Mutating a minibinder against a Mycobacteriaceae exonuclease domain-containing protein

The target is an exonuclease domain-containing protein from Mycobacteriaceae.

Target sequence: MTDIVFMDTETLGLDIDAPIWEFAAIRRSVETGKESRLHLFIDHSPDSWIASPDLPAEFIADYKRRYRILDSCTRELAADLISSFLDGRPHIIGAVPNFDTERISHQLLRPARIPDPWHYHLIDVENLVAGYLAARGELIPPPWKSDQLSAAVGVDPNDFGRHTAMGDVLWTRAQWDAVMGARA

Starting binder sequence: MTELERAMEEAGVSPEDQARTRPLRLRSFLVGLLPQDDGLYRLVVAVDRRTGAIIPASAVEITWR

Predicted starting complex, target first:
Amino acid sequence: MTDIVFMDTETLGLDIDAPIWEFAAIRRSVETGKESRLHLFIDHSPDSWIASPDLPAEFIADYKRRYRILDSCTRELAADLISSFLDGRPHIIGAVPNFDTERISHQLLRPARIPDPWHYHLIDVENLVAGYLAARGELIPPPWKSDQLSAAVGVDPNDFGRHTAMGDVLWTRAQWDAVMGARA
Amino acid sequence: MTELERAMEEAGVSPEDQARTRPLRLRSFLVGLLPQDDGLYRLVVAVDRRTGAIIPASAVEITWR
Repeated sequence: MTDIVFMDTETLGLDIDAPIWEFAAIRRSVETGKESRLHLFIDHSPDSWIASPDLPAEFIADYKRRYRILDSCTRELAADLISSFLDGRPHIIGAVPNFDTERISHQLLRPARIPDPWHYHLIDVENLVAGYLAARGELIPPPWKSDQLSAAVGVDPNDFGRHTAMGDVLWTRAQWDAVMGARA
Repeated sequence: MTELERAMEEAGVSPEDQARTRPLRLRSFLVGLLPQDDGLYRLVVAVDRRTGAIIPASAVEITWR
């Protein structure tokens, strides 16, 4: 049996090269149910990315408020911390988790010559919730809104620091627990 | 003097913090983890094990089993 990890990143856009600047994860041991966490900020070059007209002003304001350049990890150190934290090929759980794994692999792991550490079977929490609701006769057809799915399983998104990496990890974990009935 | 103790000295980590810091060996780095009041650890130094380069404190919050 394999550990699970609730994981989220914050990036400076949707491009594969848009820098990851925040990483958060909570790992749940399958054997004990005990949880561990990793939360870090990652060094990057923001200038061209935060000048982009495609980034909403509130996104840029949040980034400027929370990112602390003097406290950030180098990319190589972040890669080592993240890959070590994800040892043993845990399943990654997130909202569109392939967005995060592709960027972590591309920007951090491959440049450090580290193989992808996660199980290839990713778990999209929104797909999980939608399937759960469909089985209960409460089908919500795509495209769906993340908040709608969350509310439908009794998880209020406003109880979390949404759109921060750790806040979204906690939100994802709450949705998993609501659907799967598991709690560490 | 251990490799981590030397790195903490060079990075300017206070003697009080040095005494409480735990080592963690990663693939490419040796890191010093300082316990915090909330049960988390903060990274206070990292040493690149291949080059010896020392990276001072980072905003890393971690609980490791």

All structures and binding outcomes here are predictions from modeled complexes, not measurements.

1. The first design carries E61A/T63S. Binder Glu61 and Thr63 form backbone hydrogen bonds with His39 and Arg37 of a target strand, and Thr63 also rests against target Ser36. The pair is a predicted winner for binding, and the design becomes the parent sequence. The Ser36 contact goes but the hydrogen bonds remain, suggesting that strand pairing needs no large side chains here. Neither mutation can be credited alone.

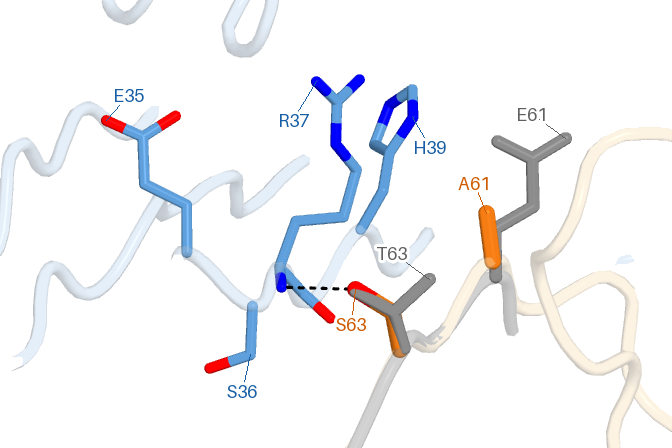
E61A/T63S, with old side chains in gray, new ones in orange, and target Glu35, Ser36, Arg37 and His39 in blue. Throughout, dashed lines are the polar contacts of just the one model drawn; the text counts only contacts that most of the models share.

2. V60L enlarges a valine in the same binder strand that contacts target Leu40. The modeled interaction suffers, and the parent sequence stays. Leu60 only grazes target His39, Phe41 and Asp71. Leucine probably fits this space less well than the shorter, strand-favoring valine.

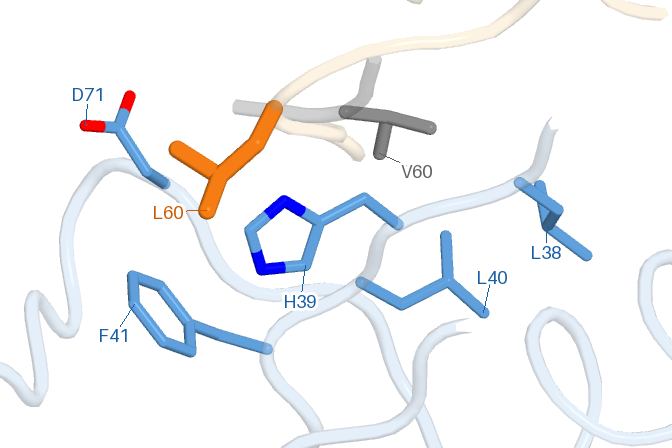
V60L beside target Leu38, His39, Leu40, Phe41 and Asp71.

3. F29H replaces a binder strand residue that lies against Glu76, Leu77 and Asp80 of a target helix and bonds to Asp80 through its backbone. Per the model, it probably enhances recognition, and it joins the parent sequence. His29 keeps the backbone bond and the Glu76 and Leu77 contacts while adding a hydrogen bond to Asp80. A polar ring seems to suit this acidic patch, even though binder Arg50 loses its salt bridge to target Glu76.

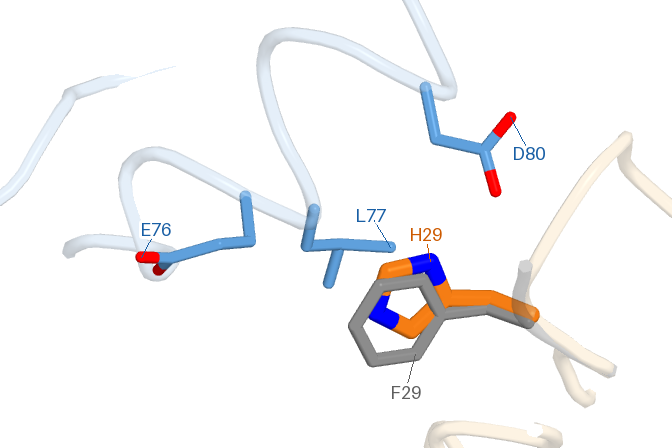
F29H beside target Glu76, Leu77 and Asp80.

4. L43P alters a binder strand residue that only brushes target Leu77 and Leu81. The binder is predicted to be far less potent than the parent sequence, so Leu43 stays. Pro43 makes no lasting target contact, and binder Ala59 loses its backbone bond to target Asp71. Proline lacks an amide hydrogen and probably distorts the sheet supporting the interface.

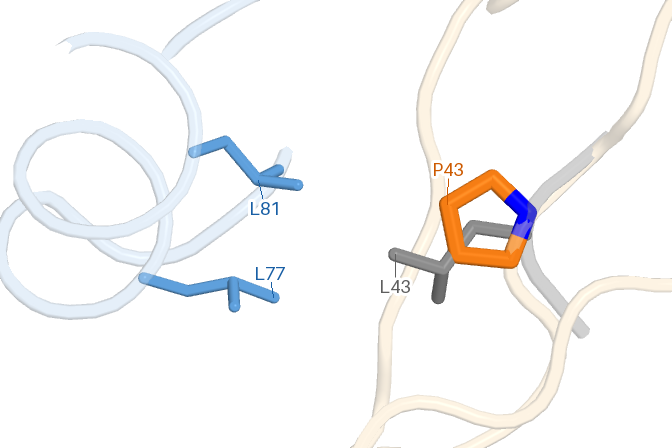
L43P near target Leu77 and Leu81.

5. A59K lengthens a binder loop residue that touches target Phe41 and Asp71 and bonds to the Asp71 backbone. The computed stability of the complex is essentially unchanged, and Ala59 is retained. Lys59 makes the same contacts, so its positive charge apparently gains little from the nearby aspartate.

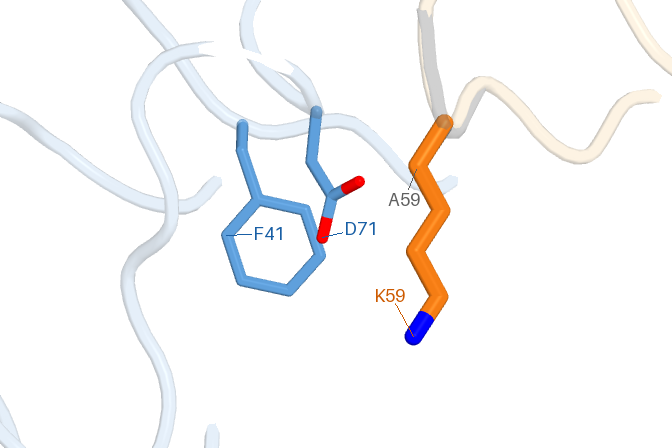
A59K beside target Phe41 and Asp71.

6. I62E puts an acid where binder Ile62, in the pairing strand, sits against target Leu38. It is a predicted loser by a wide margin and is dropped. Glu62 merely skims target Arg37, and binder Ala59 loses its bond to target Asp71. The likely cost is trading hydrophobic packing for a charge in a nonpolar site.

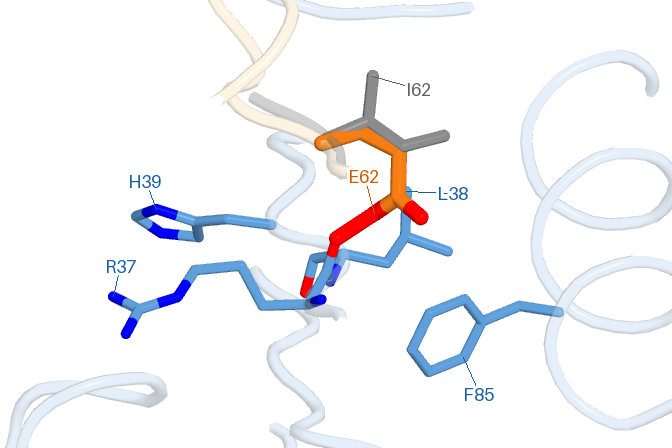
I62E among target Arg37, Leu38, His39 and Phe85.

7. L26W/R65E changes two binder loop residues: Leu26 nestles against target Asp80 and Leu81, while Arg65 scarcely reaches target Ser36. The predicted interaction suffers greatly, and neither mutation is kept. The binder can no longer be placed reliably, so no contacts explain the result. Tryptophan may crowd the target helix, but its effect cannot be separated from the charge reversal.

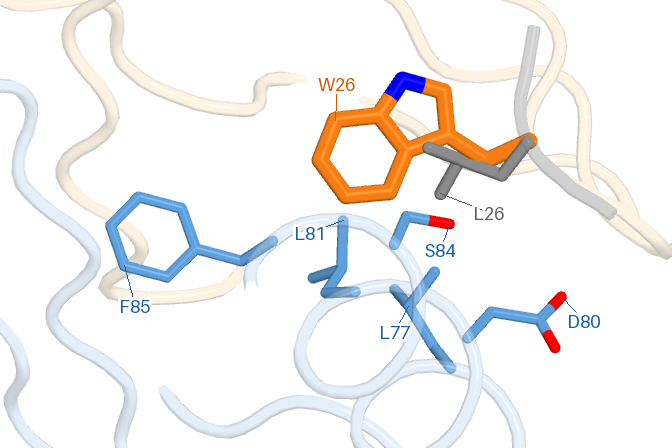
L26W near target Leu77, Asp80, Leu81, Ser84 and Phe85.

8. S58P replaces a binder loop serine lying against target Ser72 and Cys73. Per the model, it probably impairs recognition, and the parent sequence stands. Pro58 keeps both contacts, although binder Val60 leaves target Cys73. The contacts explain little, but proline may restrict the loop unfavorably.

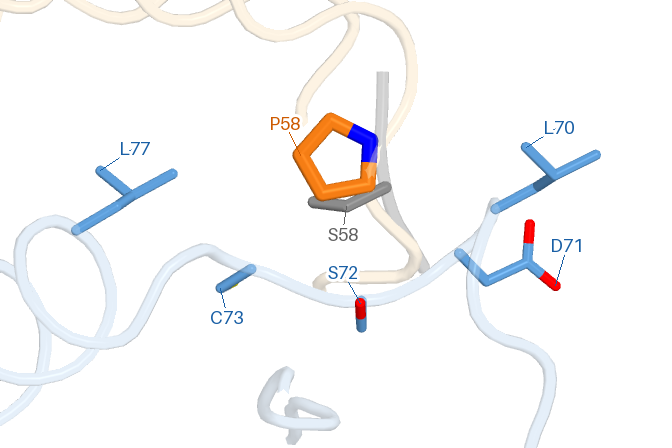
S58P beside target Leu70, Asp71, Ser72, Cys73 and Leu77.

9. R27D reverses the charge of a binder loop residue that touches target Ile114 and bonds through its backbone to target Asp80. The binder is expected to be about as potent as the parent sequence, which keeps Arg27. Asp27 loses the Ile114 contact and brings a like charge near Asp80, yet the backbone bond survives. That bond may matter more than the side chain.

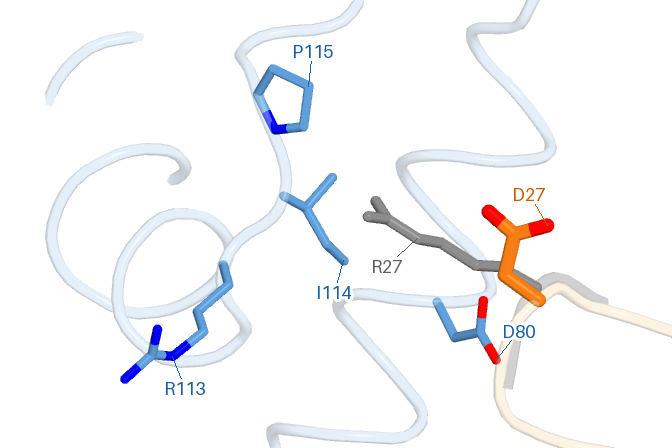
R27D near target Asp80, Arg113, Ile114 and Pro115.

10. I55N/A59E alters binder Ile55, a strand residue in light contact with target Thr74 and Leu77, and binder Ala59, which meets target Phe41 and Asp71. The pair destabilizes the modeled complex and is discarded. Asn55 only brushes Thr74, while Glu59 keeps the alanine's contacts but sets a negative charge beside Asp71. Repulsion, lost hydrophobic surface or both could be responsible.

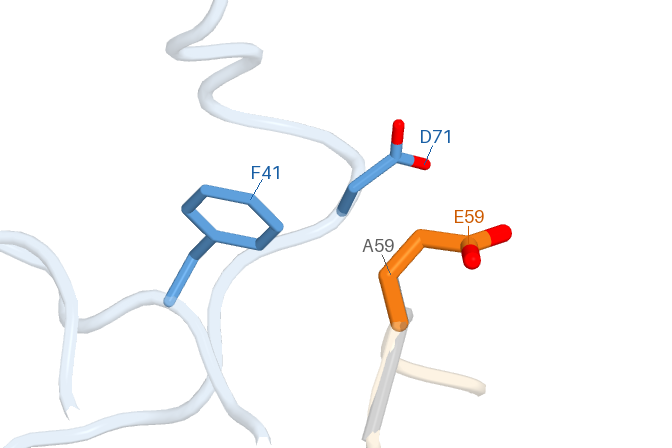
A59E beside target Phe41 and Asp71.

11. A61N changes the binder strand residue whose backbone pairs with target His39. It is predicted to be a heavy loser, so Ala61 stays. Asn61 keeps the backbone bond, but binder Ser58 parts from target Ser72 and Cys73, and binder Val60 from target Leu81. Asparagine, whose side chain can compete for backbone hydrogen bonds, may shift the strand and adjoining loop.

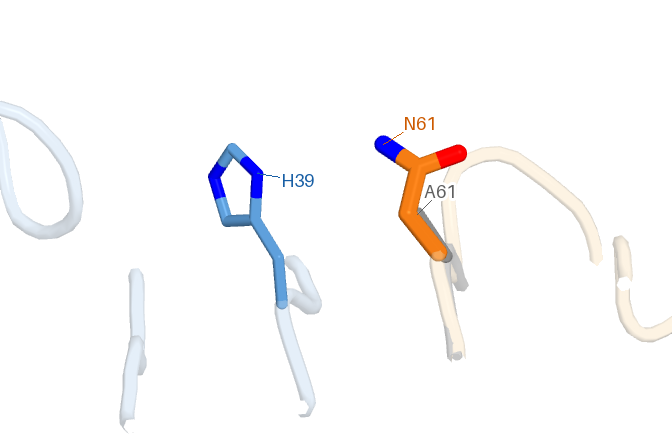
A61N beside target His39.

12. I62F substitutes an aromatic ring for the binder isoleucine that contacts target Leu38. The computed interaction suffers, and Ile62 remains. Phe62 still meets Leu38, and the penalty is smaller than with glutamate. The site therefore seems to prefer both hydrophobic character and the compact, branched shape of isoleucine.

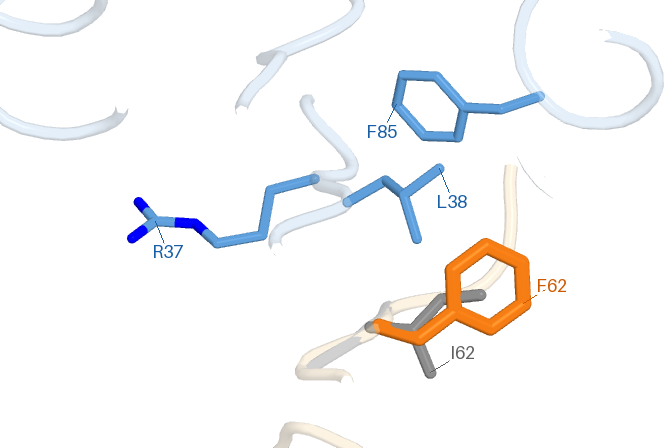
I62F among target Arg37, Leu38 and Phe85.

13. W64R replaces a tryptophan near the binder's C-terminus that leans on Ser84 and Phe85 of the target helix. Per the model, it probably impairs recognition, and it is not kept. Arg64 loses both contacts and only grazes target Ser36. A flexible, charged chain is probably a poor substitute for a broad ring against Phe85.

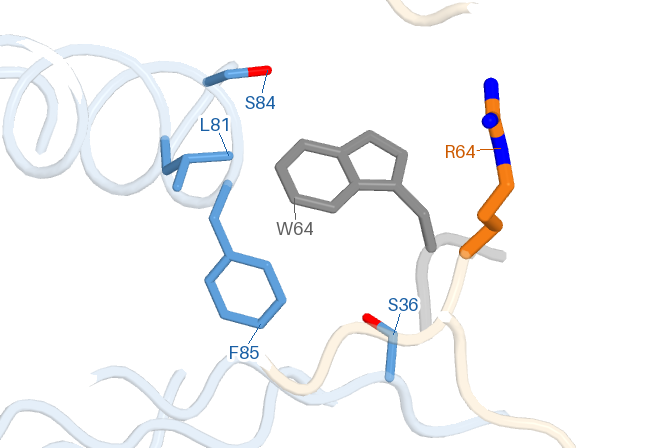
W64R near target Ser36, Leu81, Ser84 and Phe85.

14. I55T shortens the binder strand residue that lightly touches target Thr74 and Leu77. The binder is predicted to be less potent, and the parent sequence is retained. Thr55 has no persistent target contact. Since threonine preserves β-branching, the loss probably reflects reduced hydrophobic bulk, at the interface or within the binder, which would also fit I55N/A59E.

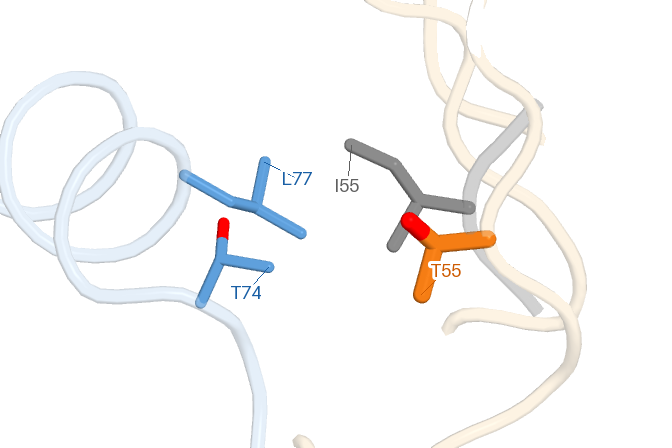
I55T near target Thr74 and Leu77.

15. S58K places a long, basic side chain where binder Ser58 meets target Ser72 and Cys73. It stabilizes the modeled complex and enters the parent sequence. Lys58 hydrogen-bonds to the backbone of target Leu70 and Ser72 and lies along Asp71 and Ser72. Lysine probably reaches carbonyl groups at the end of a short target helix, a natural site for positive charge.

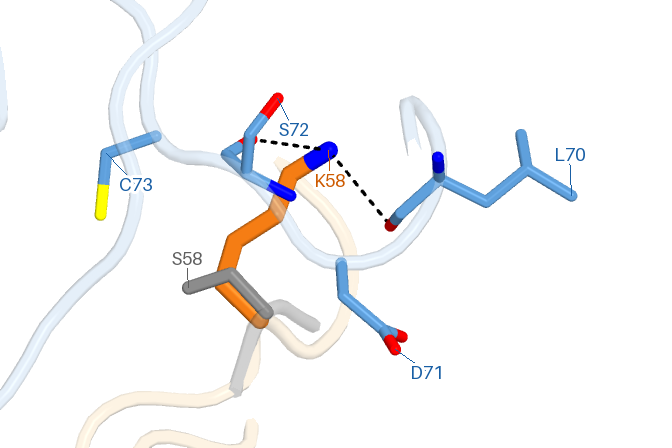
S58K beside target Leu70, Asp71, Ser72 and Cys73.

The best design overall carries F29H/S58K/E61A/T63S. It is predicted to bind far better than the starting binder, and its interface is modeled with confidence.

Final binder sequence: MTELERAMEEAGVSPEDQARTRPLRLRSHLVGLLPQDDGLYRLVVAVDRRTGAIIPAKAVAISWR

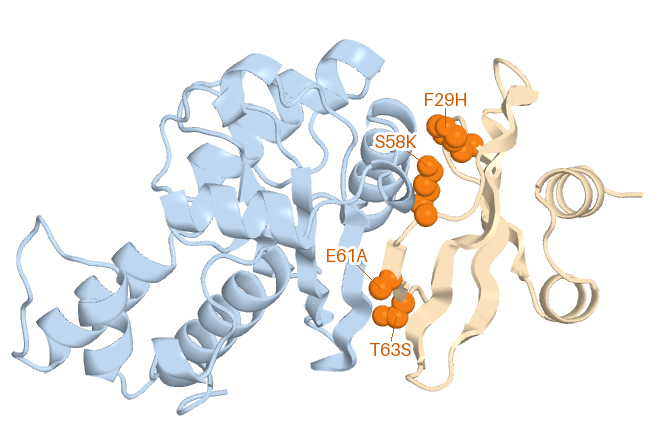
The final complex, with the target in pale blue, the binder in pale orange and side chains that differ from the start as orange spheres.

The predictions favor a binder that pairs a strand with target Arg37 and His39. Small side chains, alanine at binder position 61 and serine at 63, serve well there, although they were introduced only together. The intervening binder positions favor hydrophobic residues of particular shapes: valine at 60 near target Leu81, isoleucine at 62 against Leu38, and tryptophan at 64 against Ser84 and Phe85.

On the target helix, Asp80 anchors the backbone of binder residues 27 to 29, with binder Leu26 packed alongside. The predictions favor histidine at 29 for this acidic surface, while position 27 tolerates a charge reversal. Facing target Leu70 to Ser72, they favor lysine at binder position 58 and accept alanine or lysine at 59. Binder Leu43 and Ile55 appear worth keeping despite their light target contacts.

The predictions disfavor proline at binder positions 43 and 58, threonine at 55, asparagine at 61, bulkier residues at 60 and 62, and charged replacements for Ile62 or Trp64. They also disfavor L26W/R65E and I55N/A59E, though the share of each mutation within those pairs is unresolved.